# Shaping a nanobody against a Mesorhizobium DUF982 protein

The surface this nanobody covers is a helical face and its adjoining loops, where methionines and other nonpolar side chains lie beside charged ones. It belongs to a DUF982 domain-containing protein from an unclassified Mesorhizobium. All structures and binding outcomes here are computed, and none is measured.

Target sequence: MSGIAYPGDLALLKQVFDRVCAEAGISVSSEQAERLSMTAMALFSDGEFDEAVLYERLRLVARSLPRKDRA

Starting binder: QVQLQESGGGLVQPGGSLRLSCSASGSVSIILMMGWYRQALGKQRELVANIFIDGKTNYIDSVKGRFTISRDNAKNMVYLQMNSLKPEDTAVYFCNAVIFLRGPVPGINDYWGQGTQVTVSS

Here is the predicted structure of the unmutated complex.
Amino acid sequence: MSGIAYPGDLALLKQVFDRVCAEAGISVSSEQAERLSMTAMALFSDGEFDEAVLYERLRLVARSLPRKDRA
Amino acid sequence: QVQLQESGGGLVQPGGSLRLSCSASGSVSIILMMGWYRQALGKQRELVANIFIDGKTNYIDSVKGRFTISRDNAKNMVYLQMNSLKPEDTAVYFCNAVIFLRGPVPGINDYWGQGTQVTVSS
Repeated sequence: MSGIAYPGDLALLKQVFDRVCAEAGISVSSEQAERLSMTAMALFSDGEFDEAVLYERLRLVARSLPRKDRA
Repeated sequence: QVQLQESGGGLVQPGGSLRLSCSASGSVSIILMMGWYRQALGKQRELVANIFIDGKTNYIDSVKGRFTISRDNAKNMVYLQMNSLKPEDTAVYFCNAVIFLRGPVPGINDYWGQGTQVTVSS
């Protein structure tokens, strides 16, 4: 599936985004989630609508984001 | 809550121009994408143009070279400059936005305006 974003495609993006945040322990109200949402939209804007590909790419990005922990 | 409000529709002669505006108001963290869809009488709603947070734009072929989408991130506004209007551009135009919210309903959500009528007729 490719092309311009439509409502059904957005629902998939939302589902994948929420799943990745939950699995990575990223609060959806956090700065990390905000940054991840921009990455998710960038993939979406490039026409990537395949659930498995979106999930895998977002999961990798989530693991590379700076931790919010402070010492 | 997020609300989208369109303005700028109206009646115009063929070859004329209109500029549509859409404002997003409410608790907005980041607007990931904004766009314009249109629905002509008896037809399905179709994308016209969208613009992403990184500045990338898309247009359907029938409006390329005539319509320009732009956004003002500081004001949470999106605009559609419509030049060289044709009768087939007659439709209700809807603003759409994909927005990340930190709360109270956090996450990625889409929002729609109520629409503004554009009529191109002599």

Numbering runs sequentially along each chain and follows no antibody scheme. Every edit is to the binder, and each trial is built on and compared with the best design so far.

## CDR3, CDR2 and the helical face

Problem: What does Asp110→Ile in CDR3 do?

Solution: The design ranks far better, and the edit is kept. Asp110 lies against target Leu10, while isoleucine reaches both Leu10 and Lys14. The pose shifts, bringing binder framework Tyr37 onto target Tyr6, Pro7 and Leu10. A hydrocarbon side chain probably suits this leucine better than a charge that prefers water.

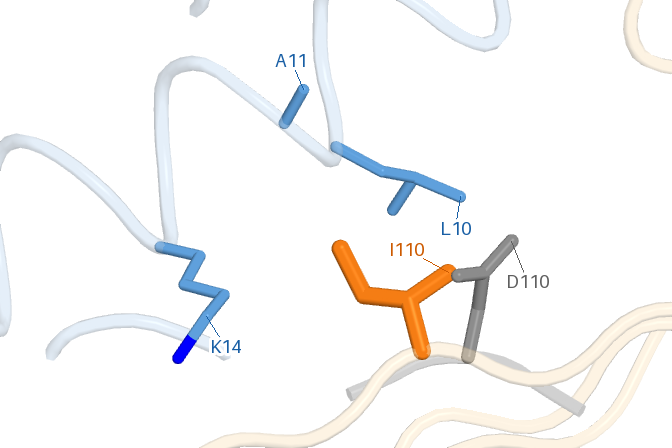
Asp110→Ile beside target Leu10, Ala11 and Lys14, with the old side chain gray, the new one orange and target residues blue. Dashes in these pictures mark polar contacts in a single prediction; a bond that most other predictions lack is treated as absent in the text.

Problem: How do Leu32→Ile in CDR1, Phe52→Leu in CDR2, and Val98→Gly and Phe100→Tyr in CDR3 fare together?

Solution: They rank worse. Ile32 adds target Met38, and Tyr100 hydrogen-bonds to the backbone of target Val28 and Ser30. However, Leu52 loses target Met41 and Phe44, and Gly98 gives up target Leu10 and only grazes Met41. Thinner nonpolar packing may outweigh the new bonds, though no single edit can be blamed.

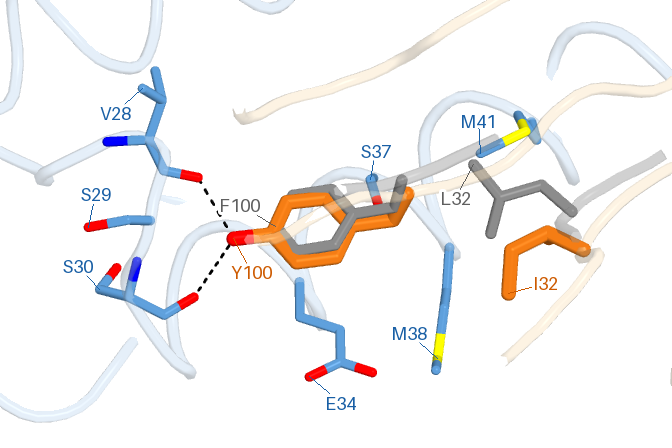
Phe100→Tyr and Leu32→Ile with target Val28, Ser30, Glu34, Met38 and Met41.

Problem: What follows from Asn58→Glu in CDR2?

Solution: This ranks worse. Asn58 hydrogen-bonds to the backbone of target Ser45, whereas glutamate merely brushes target Gly3. An amide can donate a hydrogen bond and a carboxylate cannot, which may explain the loss.

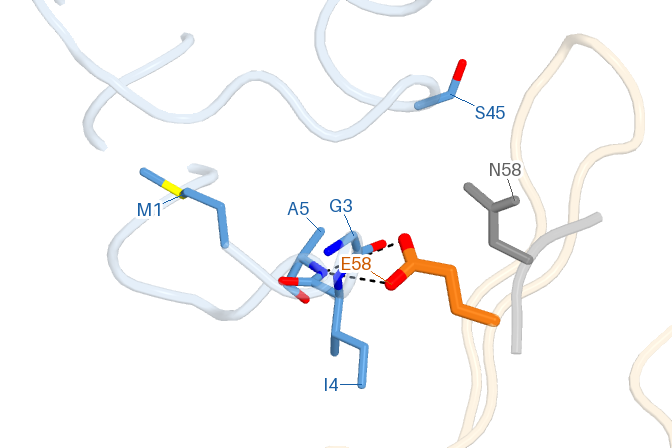
Asn58→Glu near target Gly3, Ile4 and Ser45.

Problem: What about Lys56→Leu and Tyr59→Ser in CDR2, with Val98→Trp and Phe100→Met in CDR3?

Solution: The combination ranks far worse. Leu56 loses lysine's salt bridge to target Asp46 and its hydrogen bond to the Ser45 backbone. Position 59 makes no lasting contact either way. Met100 trades target Ala33 and Ser37 for Ser29, while Trp98 spreads onto target Leu13, Lys14 and Ser37. Lost polar bonds or crowding could be responsible.

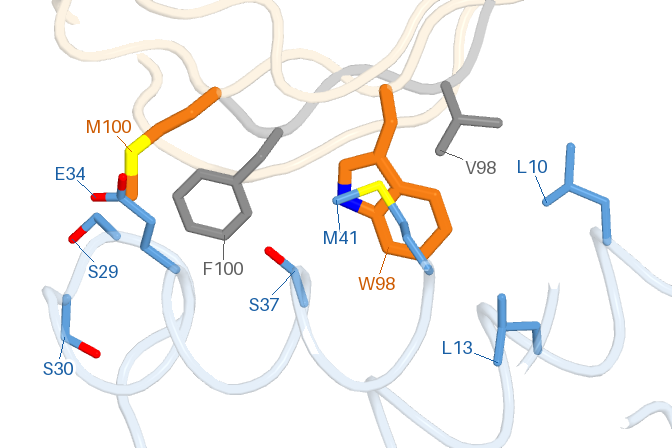
Phe100→Met and Val98→Trp among target Leu10, Leu13, Glu34, Ser37 and Met41.

## The three loops across the site

Problem: Where do Ile30→Lys and Met33→Ala in CDR1, Ile53→Phe in CDR2 and Leu101→Ser in CDR3 lead?

Solution: The design ranks better, and all four carry forward. Ile53 scarcely meets target Met38, but phenylalanine rests on both Met38 and Met41. Lys30 keeps target Met38 and leaves Glu34, Ala33 retains target Met41, and position 101 still only skims target Val28. Aromatic rings pair well with methionine, but the credit belongs to the group.

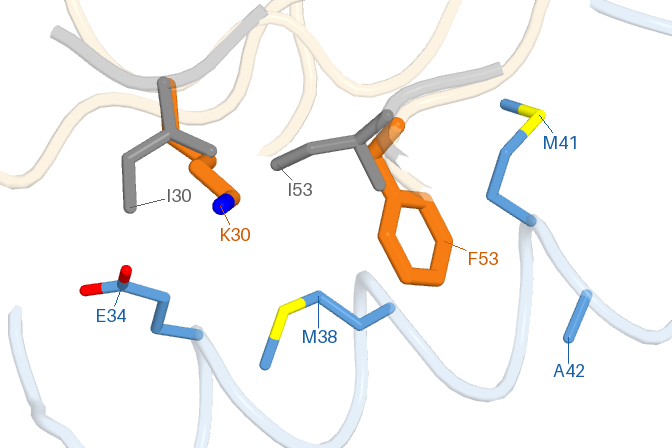
Ile30→Lys and Ile53→Phe beside target Glu34, Met38, Met41 and Ala42.

Problem: What happens with Ile110→Asp in CDR3?

Solution: It ranks far worse. Aspartate keeps target Leu10 but loses Lys14, and the pose moves. Binder framework Tyr37 and Arg45 leave target Pro7, and binder Gln44 leaves target Tyr6. This mirrors the first trial, suggesting that isoleucine helps seat the framework.

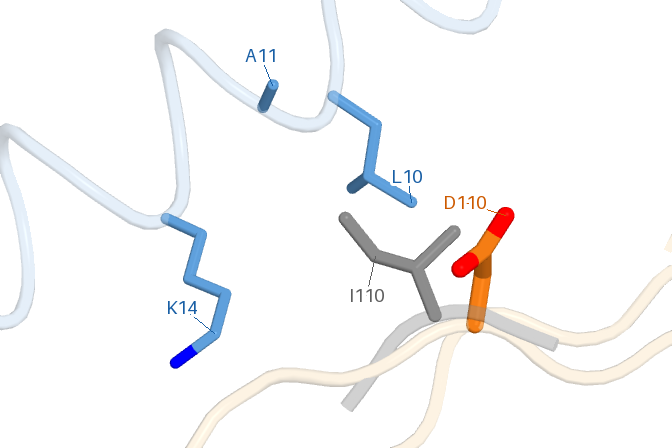
Ile110→Asp next to target Leu10, Ala11 and Lys14.

Problem: How does Arg102→Tyr in CDR3 compare?

Solution: It ranks about the same, and arginine stays. Tyrosine replaces the salt bridge to target Glu34 with a hydrogen bond, keeps target Ser29 and Glu31, and adds Ser30. A positive charge appears optional here when another polar contact takes its place.

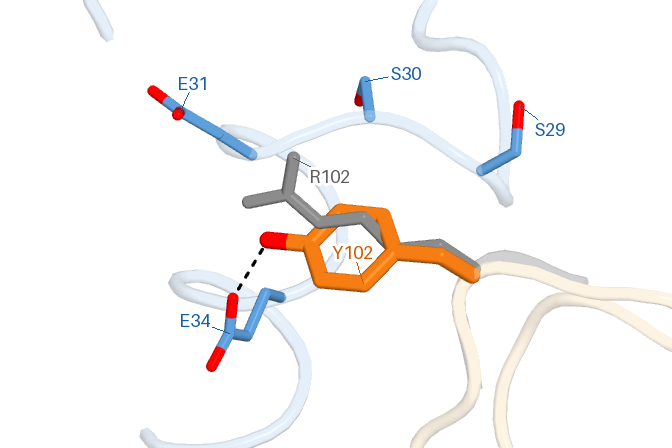
Arg102→Tyr with target Ser29, Ser30, Glu31 and Glu34.

## Around the target's methionines

Problem: What does Phe52→Leu in CDR2 do alone?

Solution: The ranking is essentially unchanged, so phenylalanine remains. Leucine keeps target Ser45 but loses Met41 and Phe44, and binder Lys56 lets go of target Ser45. The contacts do not explain why these losses cost so little.

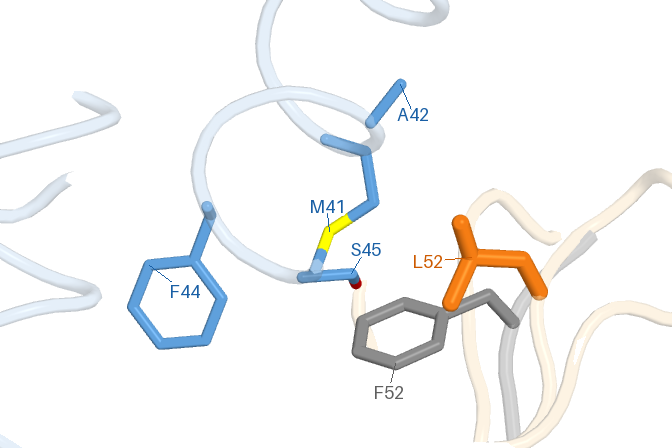
Phe52→Leu facing target Met41, Ala42, Phe44 and Ser45.

Problem: How does Leu32→Asn in CDR1 fare?

Solution: It ranks worse. Leucine nestles against target Ser37, Met38 and Met41. Asparagine hydrogen-bonds to Ser37 and keeps Met41, but loses Met38. The bond probably fails to repay placing a polar group among methionines.

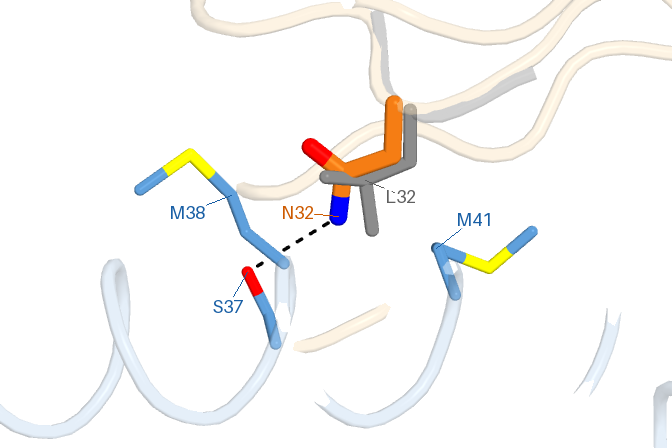
Leu32→Asn against target Ser37, Met38 and Met41.

Problem: What comes of Phe53→Tyr in CDR2?

Solution: The two rank about level, and phenylalanine is retained. Tyrosine preserves the contacts with target Met38 and Met41 and adds a hydrogen bond to the Met38 backbone. That bond may simply replace one the hydroxyl would make with water.

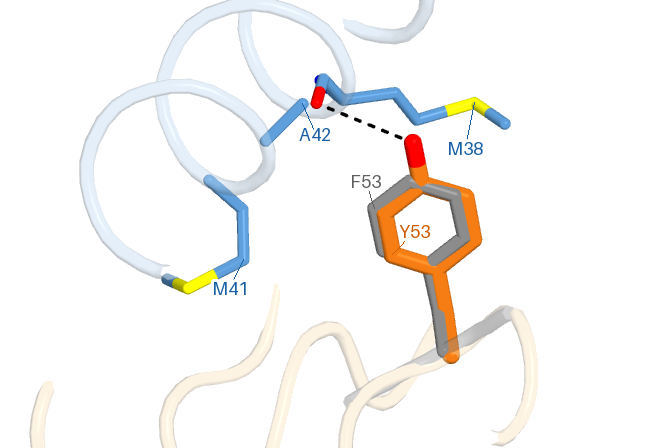
Phe53→Tyr near target Met38, Met41 and Ala42.

## The rim and the centre

Problem: What is the effect of Pro106→Asn in CDR3?

Solution: The rank hardly moves, and proline stays. Both side chains lie against target Val28 and Ser29, so this loop contact seems not to need proline's rigidity.

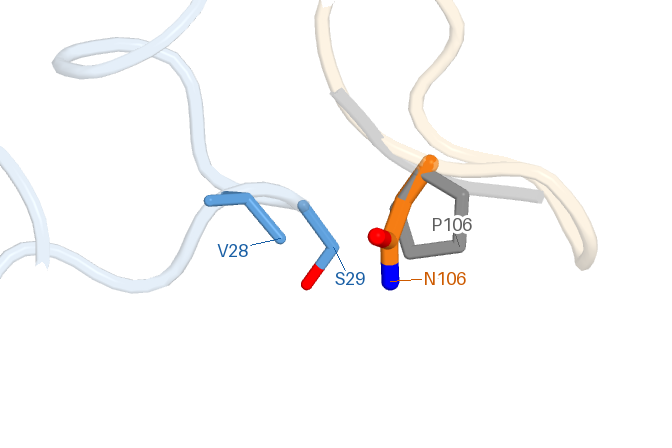
Pro106→Asn beside target Val28 and Ser29.

Problem: How does Phe53→Leu in CDR2 combine with Phe100→Leu, Pro106→Asp and Asn109→Thr in CDR3?

Solution: Together they rank far worse. Leu53 loses target Met41, Leu100 loses target Ala33, Asp106 only grazes target Val28, and Thr109 drops a faint contact with target Lys14. Binder Lys30 gains a salt bridge to target Glu34, but CDR1 loses contacts with both methionines. The cost may come from packing that loosens in several places.

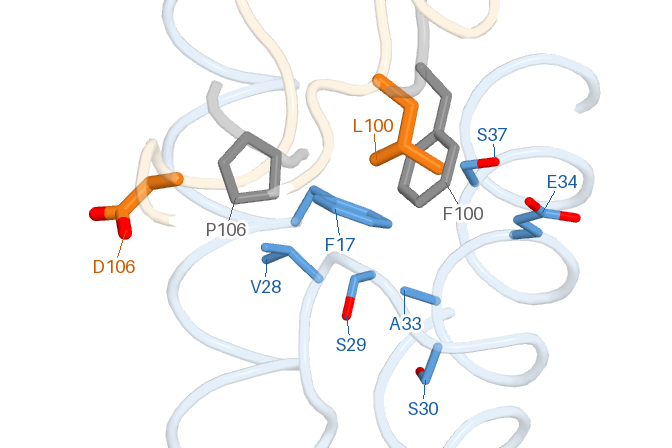
Phe100→Leu and Pro106→Asp with target Phe17, Val28, Ser29, Ala33 and Glu34.

Problem: What results from Leu32→Val in CDR1, Phe52→Ser and Asn58→Arg in CDR2, and Ile108→Arg in CDR3?

Solution: The design ranks far worse, and the prediction yields no reliable placement, so its contacts are unknown. The edits shrink two side chains on target Met41 and replace the amide bonded to target Ser45. They also put a positive charge where Ile108 meets target Lys14, Phe17 and Ser37. Any of these could contribute.

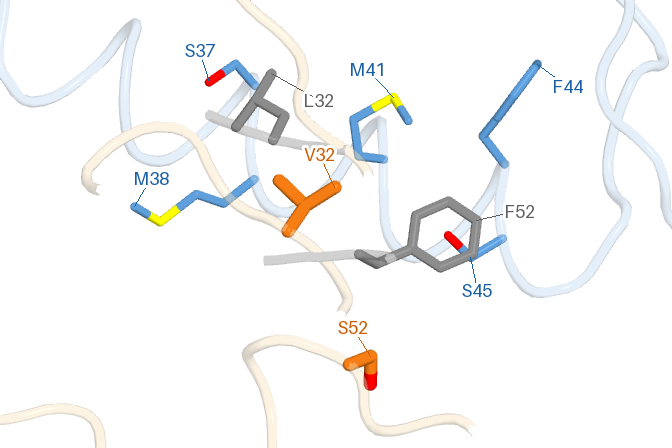
Leu32→Val and Phe52→Ser with target Ser37, Met38, Met41, Phe44 and Ser45.

Problem: What does Phe53→Leu in CDR2 do by itself?

Solution: It ranks much the same and is not adopted. Leucine loses target Met41 and hardly reaches Met38. Binder Lys30 and Leu32 also leave Met38, while Lys30 forms a salt bridge with target Glu34, perhaps compensating. This edit alone therefore does not account for the drop in the four-edit trial that includes it.

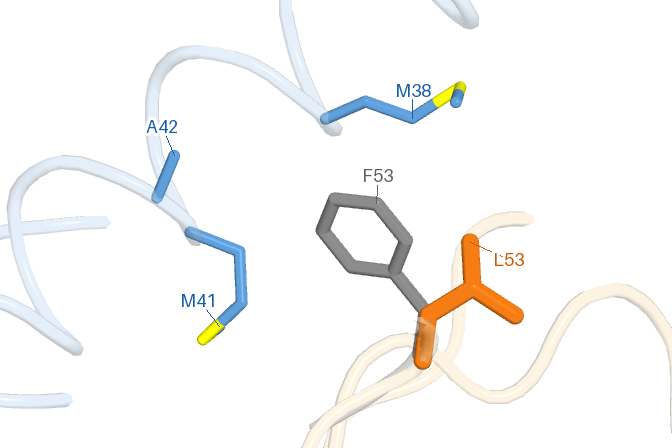
Phe53→Leu near target Met38, Met41 and Ala42.

Problem: What about Ala33→Phe in CDR1?

Solution: This ranks far worse. The ring keeps alanine's contact with target Met41 and adds target Ile4, but binder Lys56 and Asn58 lose their hydrogen bonds to the target's Ser45 backbone. Methionine at this position coexists with those bonds, so the rigid bulk of the ring probably displaces CDR2.

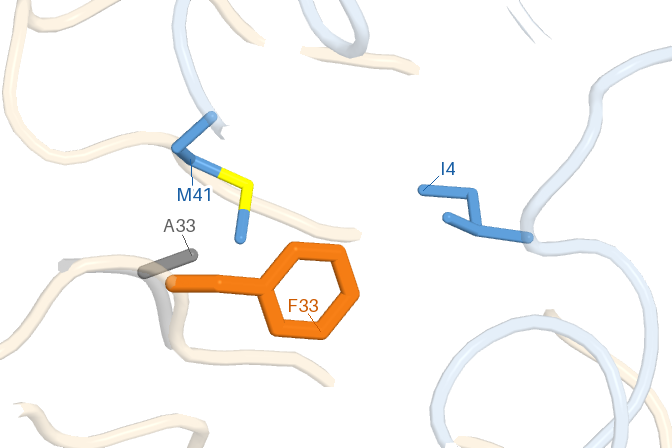
Ala33→Phe with target Ile4 and Met41.

Problem: How does Pro106→Ala in CDR3 turn out?

Solution: It ranks about even, leaving proline in place. Alanine still meets target Val28 and Ser29, again suggesting a tolerant position.

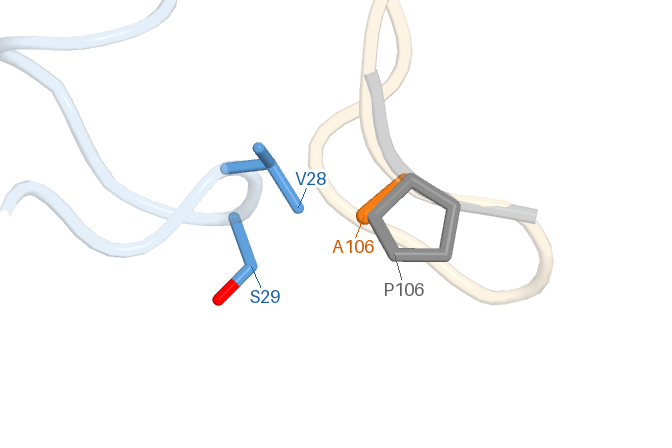
Pro106→Ala next to target Val28 and Ser29.

## The assembled interface

The best design overall carries Ile30→Lys, Met33→Ala, Ile53→Phe, Leu101→Ser and Asp110→Ile. It ranks far better than the start, and its interface is predicted with confidence.

Final binder: QVQLQESGGGLVQPGGSLRLSCSASGSVSKILAMGWYRQALGKQRELVANIFFDGKTNYIDSVKGRFTISRDNAKNMVYLQMNSLKPEDTAVYFCNAVIFSRGPVPGINIYWGQGTQVTVSS

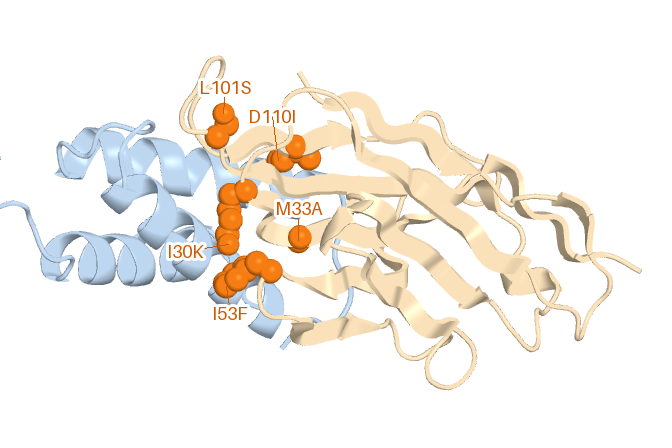
The final complex, with the target pale blue, the binder pale orange and side chains that differ from the start as orange spheres.

## What this target wants

The predictions most clearly favor isoleucine over aspartate at binder position 110, against target Leu10 and Lys14, with the framework settled on target Tyr6 and Pro7. Around target Met38 and Met41, they favor nonpolar leucine at binder position 32 and a small or flexible side chain at 33. Near target Ser45, they favor the neutral amide of binder Asn58.

Binder Lys56 pairs with target Asp46, while binder Val98, Phe100 and Ile108 supply nonpolar packing along the helices. These are sensible to keep, although they are only changed in groups. Binder positions 52, 53, 102 and 106 tolerate the single edits tried.

The predictions argue against acids at binder positions 58 and 110, asparagine at 32 and phenylalanine at 33. An added hydrogen bond or a larger side chain does not by itself improve predicted binding, particularly when existing contacts are lost.